# Substitutions in a minibinder against a DUF664 protein

The target was a DUF664 domain-containing protein from Flavobacteriales.

Target sequence: MKDFLNDIFEYHYFYNQKLVAEFETHQEKIPQSTFNLFCHCLNAHQIWNARILKEEKFEVHQLHHLKDLPQLIDKNHAKTLQIIKEFDLAQVIPYQNSKGKSFSNSIRDILYHIANHYTHHKGQIVADFRRNKIEPLVTDYIFYKRDN

Starting binder sequence: SLLPLLSSPSGKRKLSLAEQEAFVREFVRELRREKRREAGGAGAAEVDRKADAFAEDQLRTVRWFAEDDDEDSQMSAEELAKAIREIVEEHGRF

Backbone model:
């Protein structure tokens, strides 16, 4: 299970770096909403890591400057690899939403949620690149595994 | 006017999607008036076209966030105003 999760997050880390390069290259063509959605993915990743590690959380809709995203991507990735290495994946994490309502989920389910959340929104981001006449990244997991 | 929404306890209330859309449209309408005054009339058609495109883009953002079907993804009037101002003033996008 831990090796599988490491592979999944290496896949997302690889494409997060590729997406930064796409935003850098095509900054004038890519709508702000597409960039906001990428920031949202990175915020959600940080928030879930922070809930597990009991650290300060970002806001869900927080914006970042493009120049700062590589550091955020690296930090999120390092924190997730630390969690996979050091925690029992069956450990249950209590947390609250912004209205103070209480929930709990296992670390395994949280990590899968982070990965699934990325897949969902990266599909939207790539589709939006196509709408704006940018060559879409090929993000299919199986194609990534052929080359990696 | 958006001032009562921003300066009262209601400005912190999380808005439904329909309320967020209405707030975005009204906030961009106020920004459009501000930008028209700065353009001096001669650039009004361009300001209007930019405002329409900007409003549609912000509407896409709130709609995408609503897809998470999570109250944490809903924004208050204060949060929306802050986010839109940040885009305009710090990211140069209108």
């Amino acid at each position: 299970m831990k090796d599988f999760l490491n592979d999944i997050f290496e896949y997302h880390y690889f494409y997060n770096q590729k997406l930064v390069a796409e935003f850098e290259t095509h900054q004038e063509k890519i709508p702000q909403s597409t960039f906001n959605l990428f920031c949202h993915c990175l915020n959600a990743h940080q928030i879930w890591n922070a809930r597990i590690l009991k650290e300060e959380k970002f806001e869900v809709h927080q914006l970042h400057h493009l120049k700062d995203l590589p550091q955020l991507i690296d930090k999120n990735h390092a924190k997730t690899l630390q969690i996979i290495k050091e925690f029992d994946l069956a450990q249950v994490i209590p947390y609250q939403n912004s209205k103070g309502k209480s929930f709990s989920n296992s670390i395994r389910d949280i990590l899968y949620h982070i990965a699934n959340h990325y897949t969902h929104h990266k599909g939207q981001i790539v589709a939006d690149f196509r709408r704006n006449k940018i060559e879409p990244l090929v993000t299919d997991y199986i194609f990534y595994k052929r080359d990696n | 006017s958006l001032l009562p929404l921003l300066s009262s306890p209601s400005g912190k209330r999380k808005l439904s999607l329909a309320e967020q859309e209405a707030f975005v449209r009204e906030f961009v309408r106020e920004l459009r008036r501000e930008k028209r005054r700065e353009a001096g009339g001669a650039g009004a058609a361009e300001v209007d076209r930019k405002a329409d495109a900007f409003a549609e883009d912000q509407l896409r953002t709130v709609r995408w966030f609503a897809e998470d079907d999570d109250e944490d993804s809903q924004m208050s009037a204060e949060e929306l105003a802050k986010a839109i101002r940040e885009i305009v003033e710090e990211h140069g996008r209108f």

All structures and effects on binding described here were computed predictions, and none was measured.

(1) D57F was strongly disfavored by the calculation relative to the starting design. In the binder's third helix, D57 had hydrogen-bonded to the backbone of target Q32 and S33 and to the S33 side chain. Phenylalanine is much larger and cannot form these bonds, which may explain the loss. The variant could not be placed reliably on the target, so its contacts were unknown.

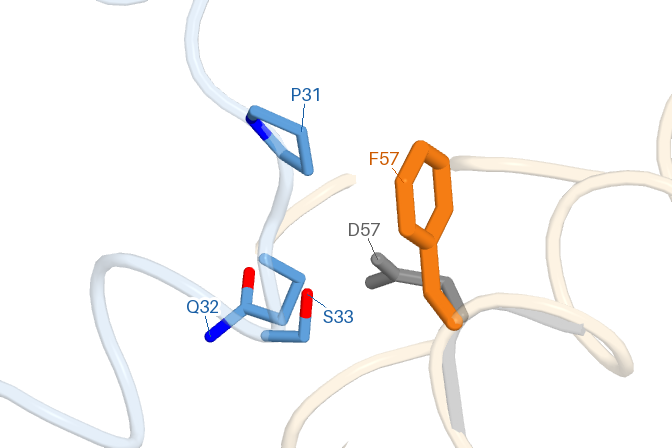
D57F laid onto the starting design's pose, with the old side chain in gray, the new one in orange and target P31, Q32 and S33 in blue. In every panel, a dashed line is a polar contact in that particular model; the discussion ignores those that don't recur across predictions.

(2) E79Q left predicted affinity about where it was, and was not kept. E79, in the binder's fourth helix, had rested against target H61, close to the like charge of target E59. Glutamine only grazed E59 and no longer lay against H61. Either the repulsion mattered little, or its relief was offset by the lost contact.

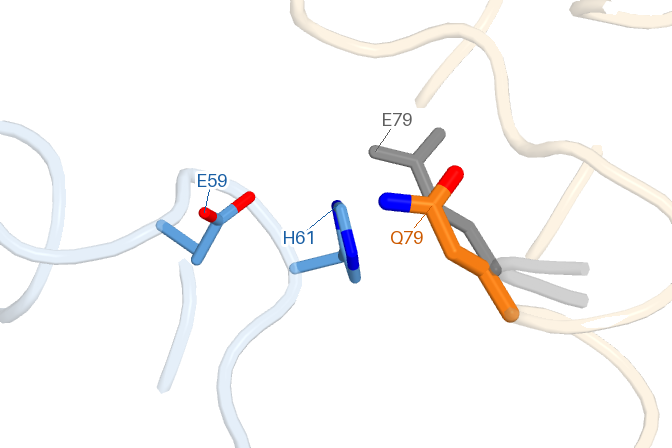
E79Q beside target E59 and H61.

(3) With D57H, predicted affinity fell sharply. No dependable bound arrangement emerged. Histidine can form hydrogen bonds, but its bulkier, mostly neutral ring apparently could not replace a compact carboxylate against target Q32 and S33.

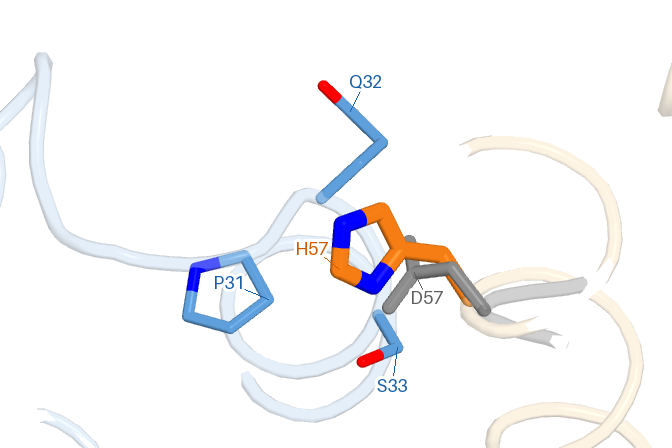
D57H with target P31, Q32 and S33.

(4) The D57A variant was expected to be a much weaker binder. Its position on the target was again uncertain. Because alanine is small, crowding alone could not account for the results at binder position 57. The likelier common cause was loss of the aspartate's hydrogen bonds to target Q32 and S33.

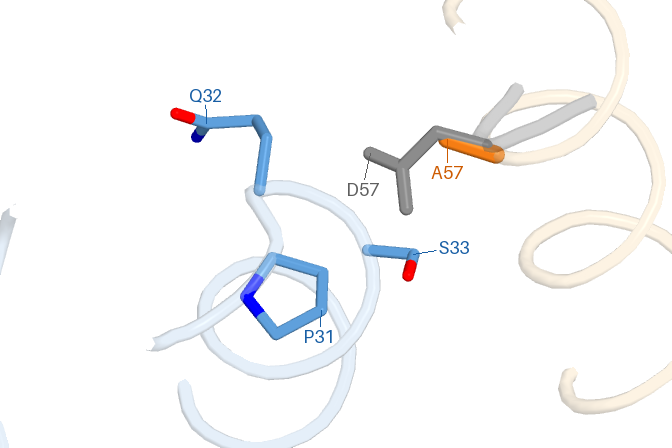
D57A near target P31, Q32 and S33.

(5) F65H+E79S+H91N was disfavored by the calculation. In the binder's third helix, the new histidine kept the phenylalanine's contacts with target H40 and H61 and added V60. Binder S79 had no lasting contact, and N91 gave up target H65 for a slight brush with target Q32. Elsewhere, binder D72 gained a backbone hydrogen bond to target S98, but binder D57 and R93 lost some of their hold on target Q32, and binder E86 left target L63. The cost could not be assigned to any one substitution.

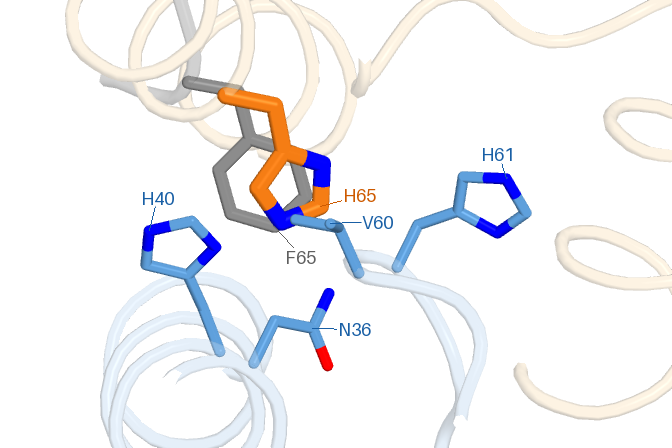
F65H among target N36, H40, V60 and H61.

(6) E86Y was expected neither to help nor to hurt. From the binder's fourth helix, tyrosine lay against target L63 as glutamate had, and added a hydrogen bond to target H65. Binder H91 lost its contact with that same histidine, so the variant may simply have traded one interaction for another.

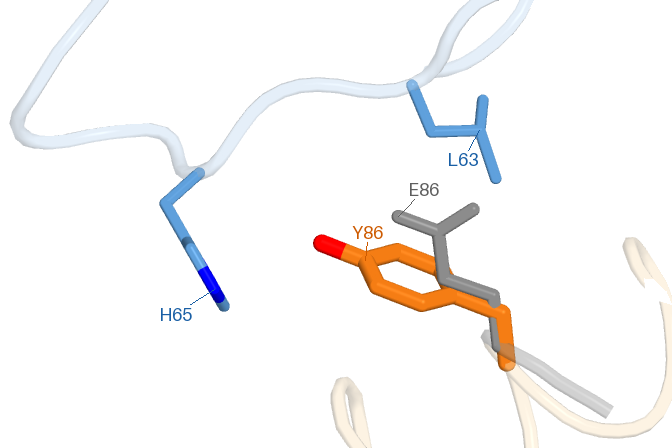
E86Y with target L63 and H65.

(7) Predicted affinity fell with W64F+E67P+H91Q. In the binder's third helix, W64 had covered target S33, T34, L37 and D128, whereas the smaller phenylalanine met S33, L37 and Q124. Proline removed the hydrogen bond from binder E67 to target Q124 and may have strained the helix. Binder Q91 only skimmed target Q32 and H65. A new backbone hydrogen bond from binder S73 to target H61 did not compensate, and the substitutions' separate effects were unresolved.

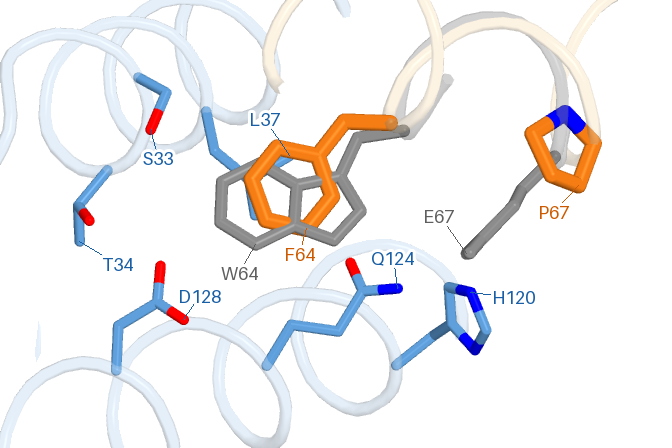
W64F and E67P with target S33, T34, L37, H120, Q124 and D128.

(8) S73V made no appreciable difference to the calculation, so the starting design remained the running best. In the binder loop between the third and fourth helices, valine settled against target V60, which serine had scarcely reached. The added nonpolar contact apparently counted for little.

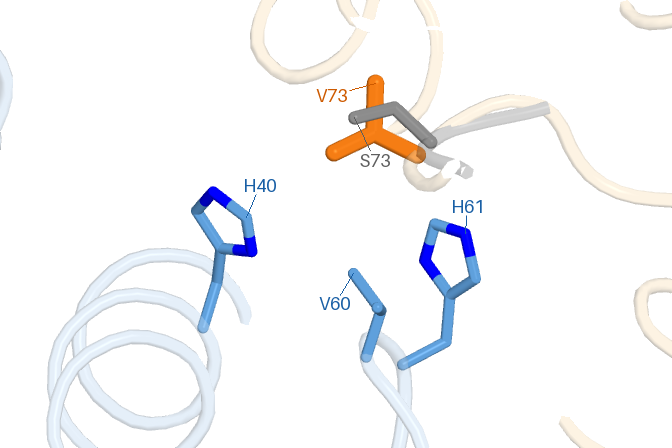
S73V near target H40, V60 and H61.

(9) W64R was favored by the calculation, and the variant became the running best. Tryptophan had spread over target S33, T34, L37 and D128. Arginine kept the L37 contact and formed a salt bridge with D128. It probably suited this mixed surface because its aliphatic stem could lie along the leucine while its positive tip paired with the aspartate.

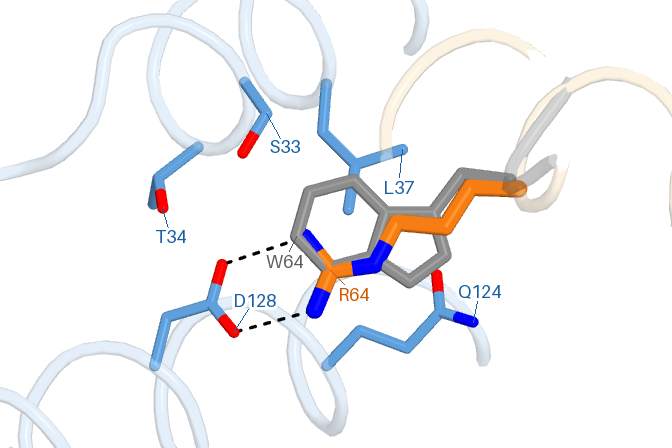
W64R with target S33, T34, L37, Q124 and D128.

(10) Predicted affinity rose with A83F, which was carried forward alongside W64R. Alanine, in the binder's fourth helix, had made no persistent contact with the target. Phenylalanine reached target L63, and the gain plausibly came from burying nonpolar surface that a methyl group was too short to cover.

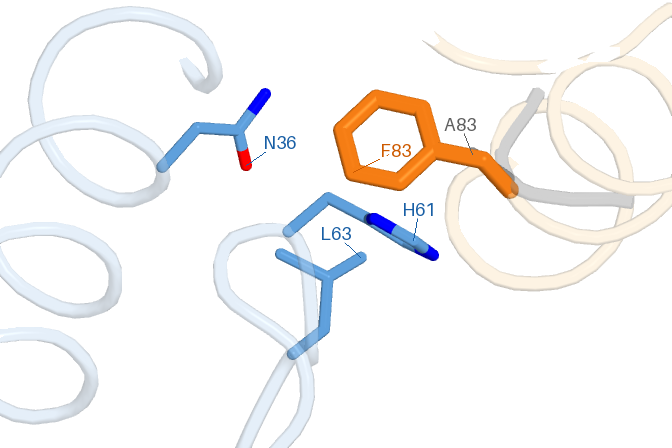
A83F beside target N36, H61 and L63.

(11) The E67D variant was expected to bind about as well as the running best, and was not kept. Shorter by a methylene group, aspartate lost the hydrogen bond to target Q124 and found no regular partner. That bond therefore seemed dispensable.

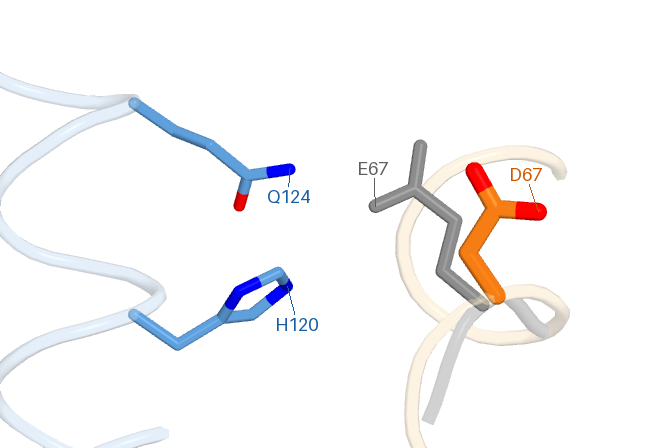
E67D with target H120 and Q124.

(12) E90K was neither favored nor disfavored by the calculation. At this position in the binder's fourth helix, glutamate and lysine each made only glancing contact with target H65. The site probably lay too near the edge of the interface for a charge reversal to matter, and glutamate stayed.

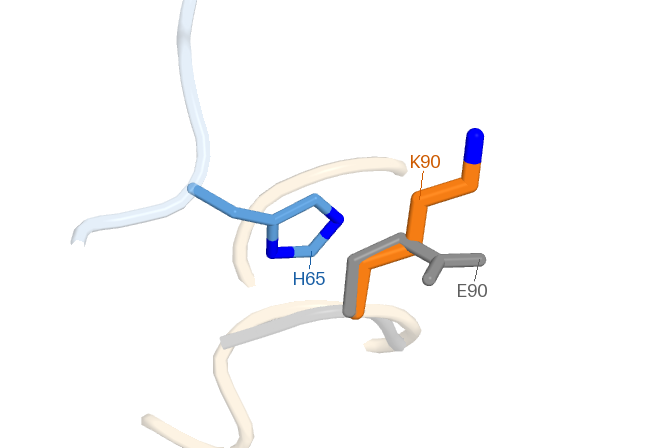
E90K near target H65.

(13) E67R+D70A+E86P was expected to hurt binding severely. Binder R67 lost the hydrogen bond to target Q124, A70 in the binder's loop just reached target H113, and binder P86 lost the contact with target L63. These modest changes did not explain so large a drop, particularly as variant 11 had tolerated losing the Q124 bond. Proline may have distorted the fourth helix, and the removal of negative charge may have contributed, but neither effect was isolated.

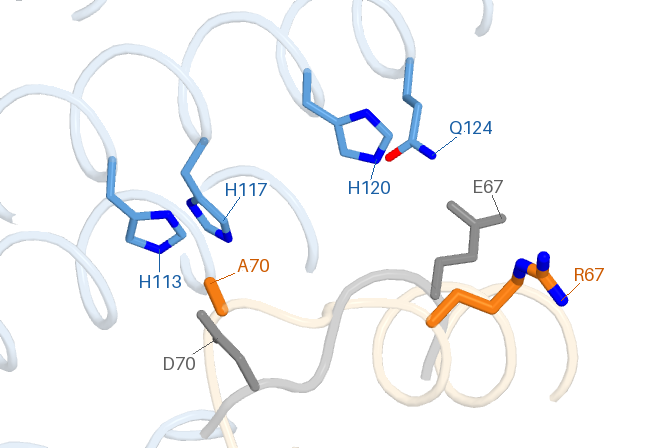
E67R and D70A with target H113, H117, H120 and Q124.

(14) The F65Y+M75F+H91R variant was expected to be a stronger binder and became the running best. Binder Y65 retained the phenylalanine's contacts with target N36, H40 and H61, added L37, and hydrogen-bonded to the N36 backbone. In the binder's loop, F75 took methionine's place against target H61. Binder R91 exchanged a contact with target H65 for a hydrogen bond to the backbone of target H64. Elsewhere, the backbone of binder Q74 bonded to target H61, binder T61 fitted less closely against target N36, and binder E79 was no longer near target E59. This variant alone could not show which substitution was responsible.

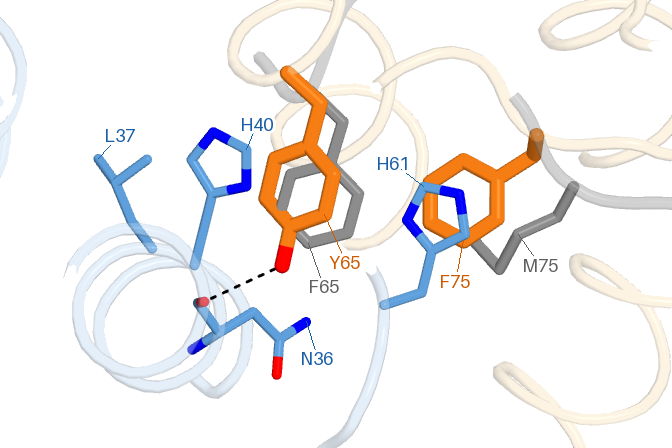
F65Y and M75F with target N36, L37, H40 and H61.

(15) Predicted affinity held steady with S73A, which was not kept. Serine had only brushed target H40, V60 and H61, whereas the alanine backbone hydrogen-bonded to H61. Binder Q74 lost its own backbone bond to that histidine and binder E79 lost its contact there, suggesting a rearrangement without net gain.

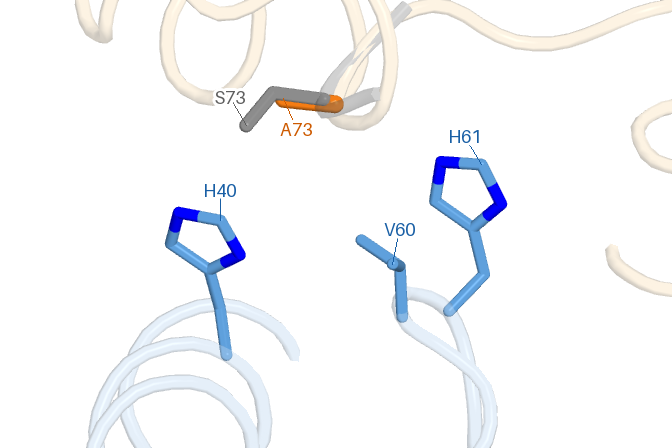
S73A near target H40, V60 and H61.

(16) The reversion Y65F left predicted affinity essentially unchanged, and the running best kept its tyrosine. Phenylalanine lost the hydrogen bond to the backbone of target N36 but still lay against N36, L37, H40 and H61. The hydroxyl thus appeared to add little, and the gain in variant 14 more likely came from M75F, H91R or both.

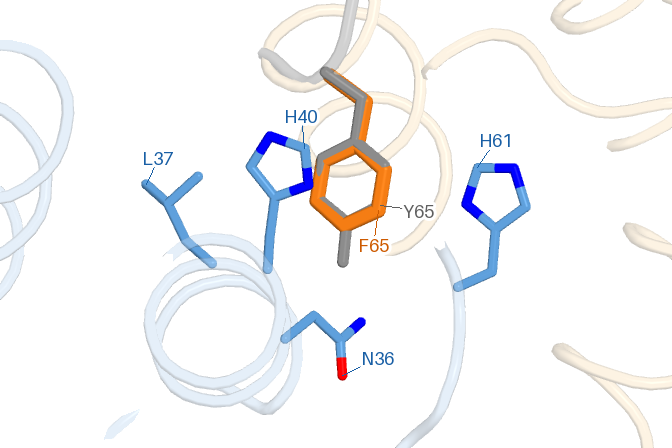
Y65F among target N36, L37, H40 and H61.

The best design overall was variant 14, which carried W64R+F65Y+M75F+A83F+H91R. It was expected to be a much stronger binder than the starting design, and its interface was modelled with confidence.

Final binder sequence: SLLPLLSSPSGKRKLSLAEQEAFVREFVRELRREKRREAGGAGAAEVDRKADAFAEDQLRTVRRYAEDDDEDSQFSAEELAKFIREIVEERGRF

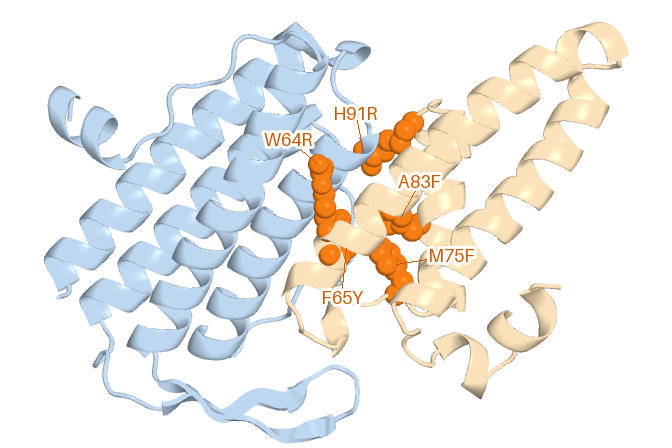
The whole final complex, with the target in pale blue, the binder in pale orange and the side chains that differ from the start as orange spheres.

Against this target, the predictions most clearly favored keeping aspartate at binder position 57, hydrogen-bonded to target Q32 and S33. They preferred arginine at binder position 64, spanning target L37 and D128, and phenylalanine at binder position 83, which in the final model met target N36, H61 and L63. Tyrosine and phenylalanine served about equally at binder position 65. Binder F75 against target H61 and binder R91 at the target H64 backbone were supported only as a pair.

The final model also had binder D68 hydrogen-bonded to target H40, H117 and H121, binder E71 paired with target K99, and binder D72 bonded to target S98, although no variant tested these positions. The single substitutions at binder positions 67, 73, 79, 86 and 90 made little predicted difference, even when they added a contact. The calculation argued against replacing binder D57 and, less certainly because other substitutions came with them, against prolines in the binder's interface helices or shorter polar side chains around target H61 and H65.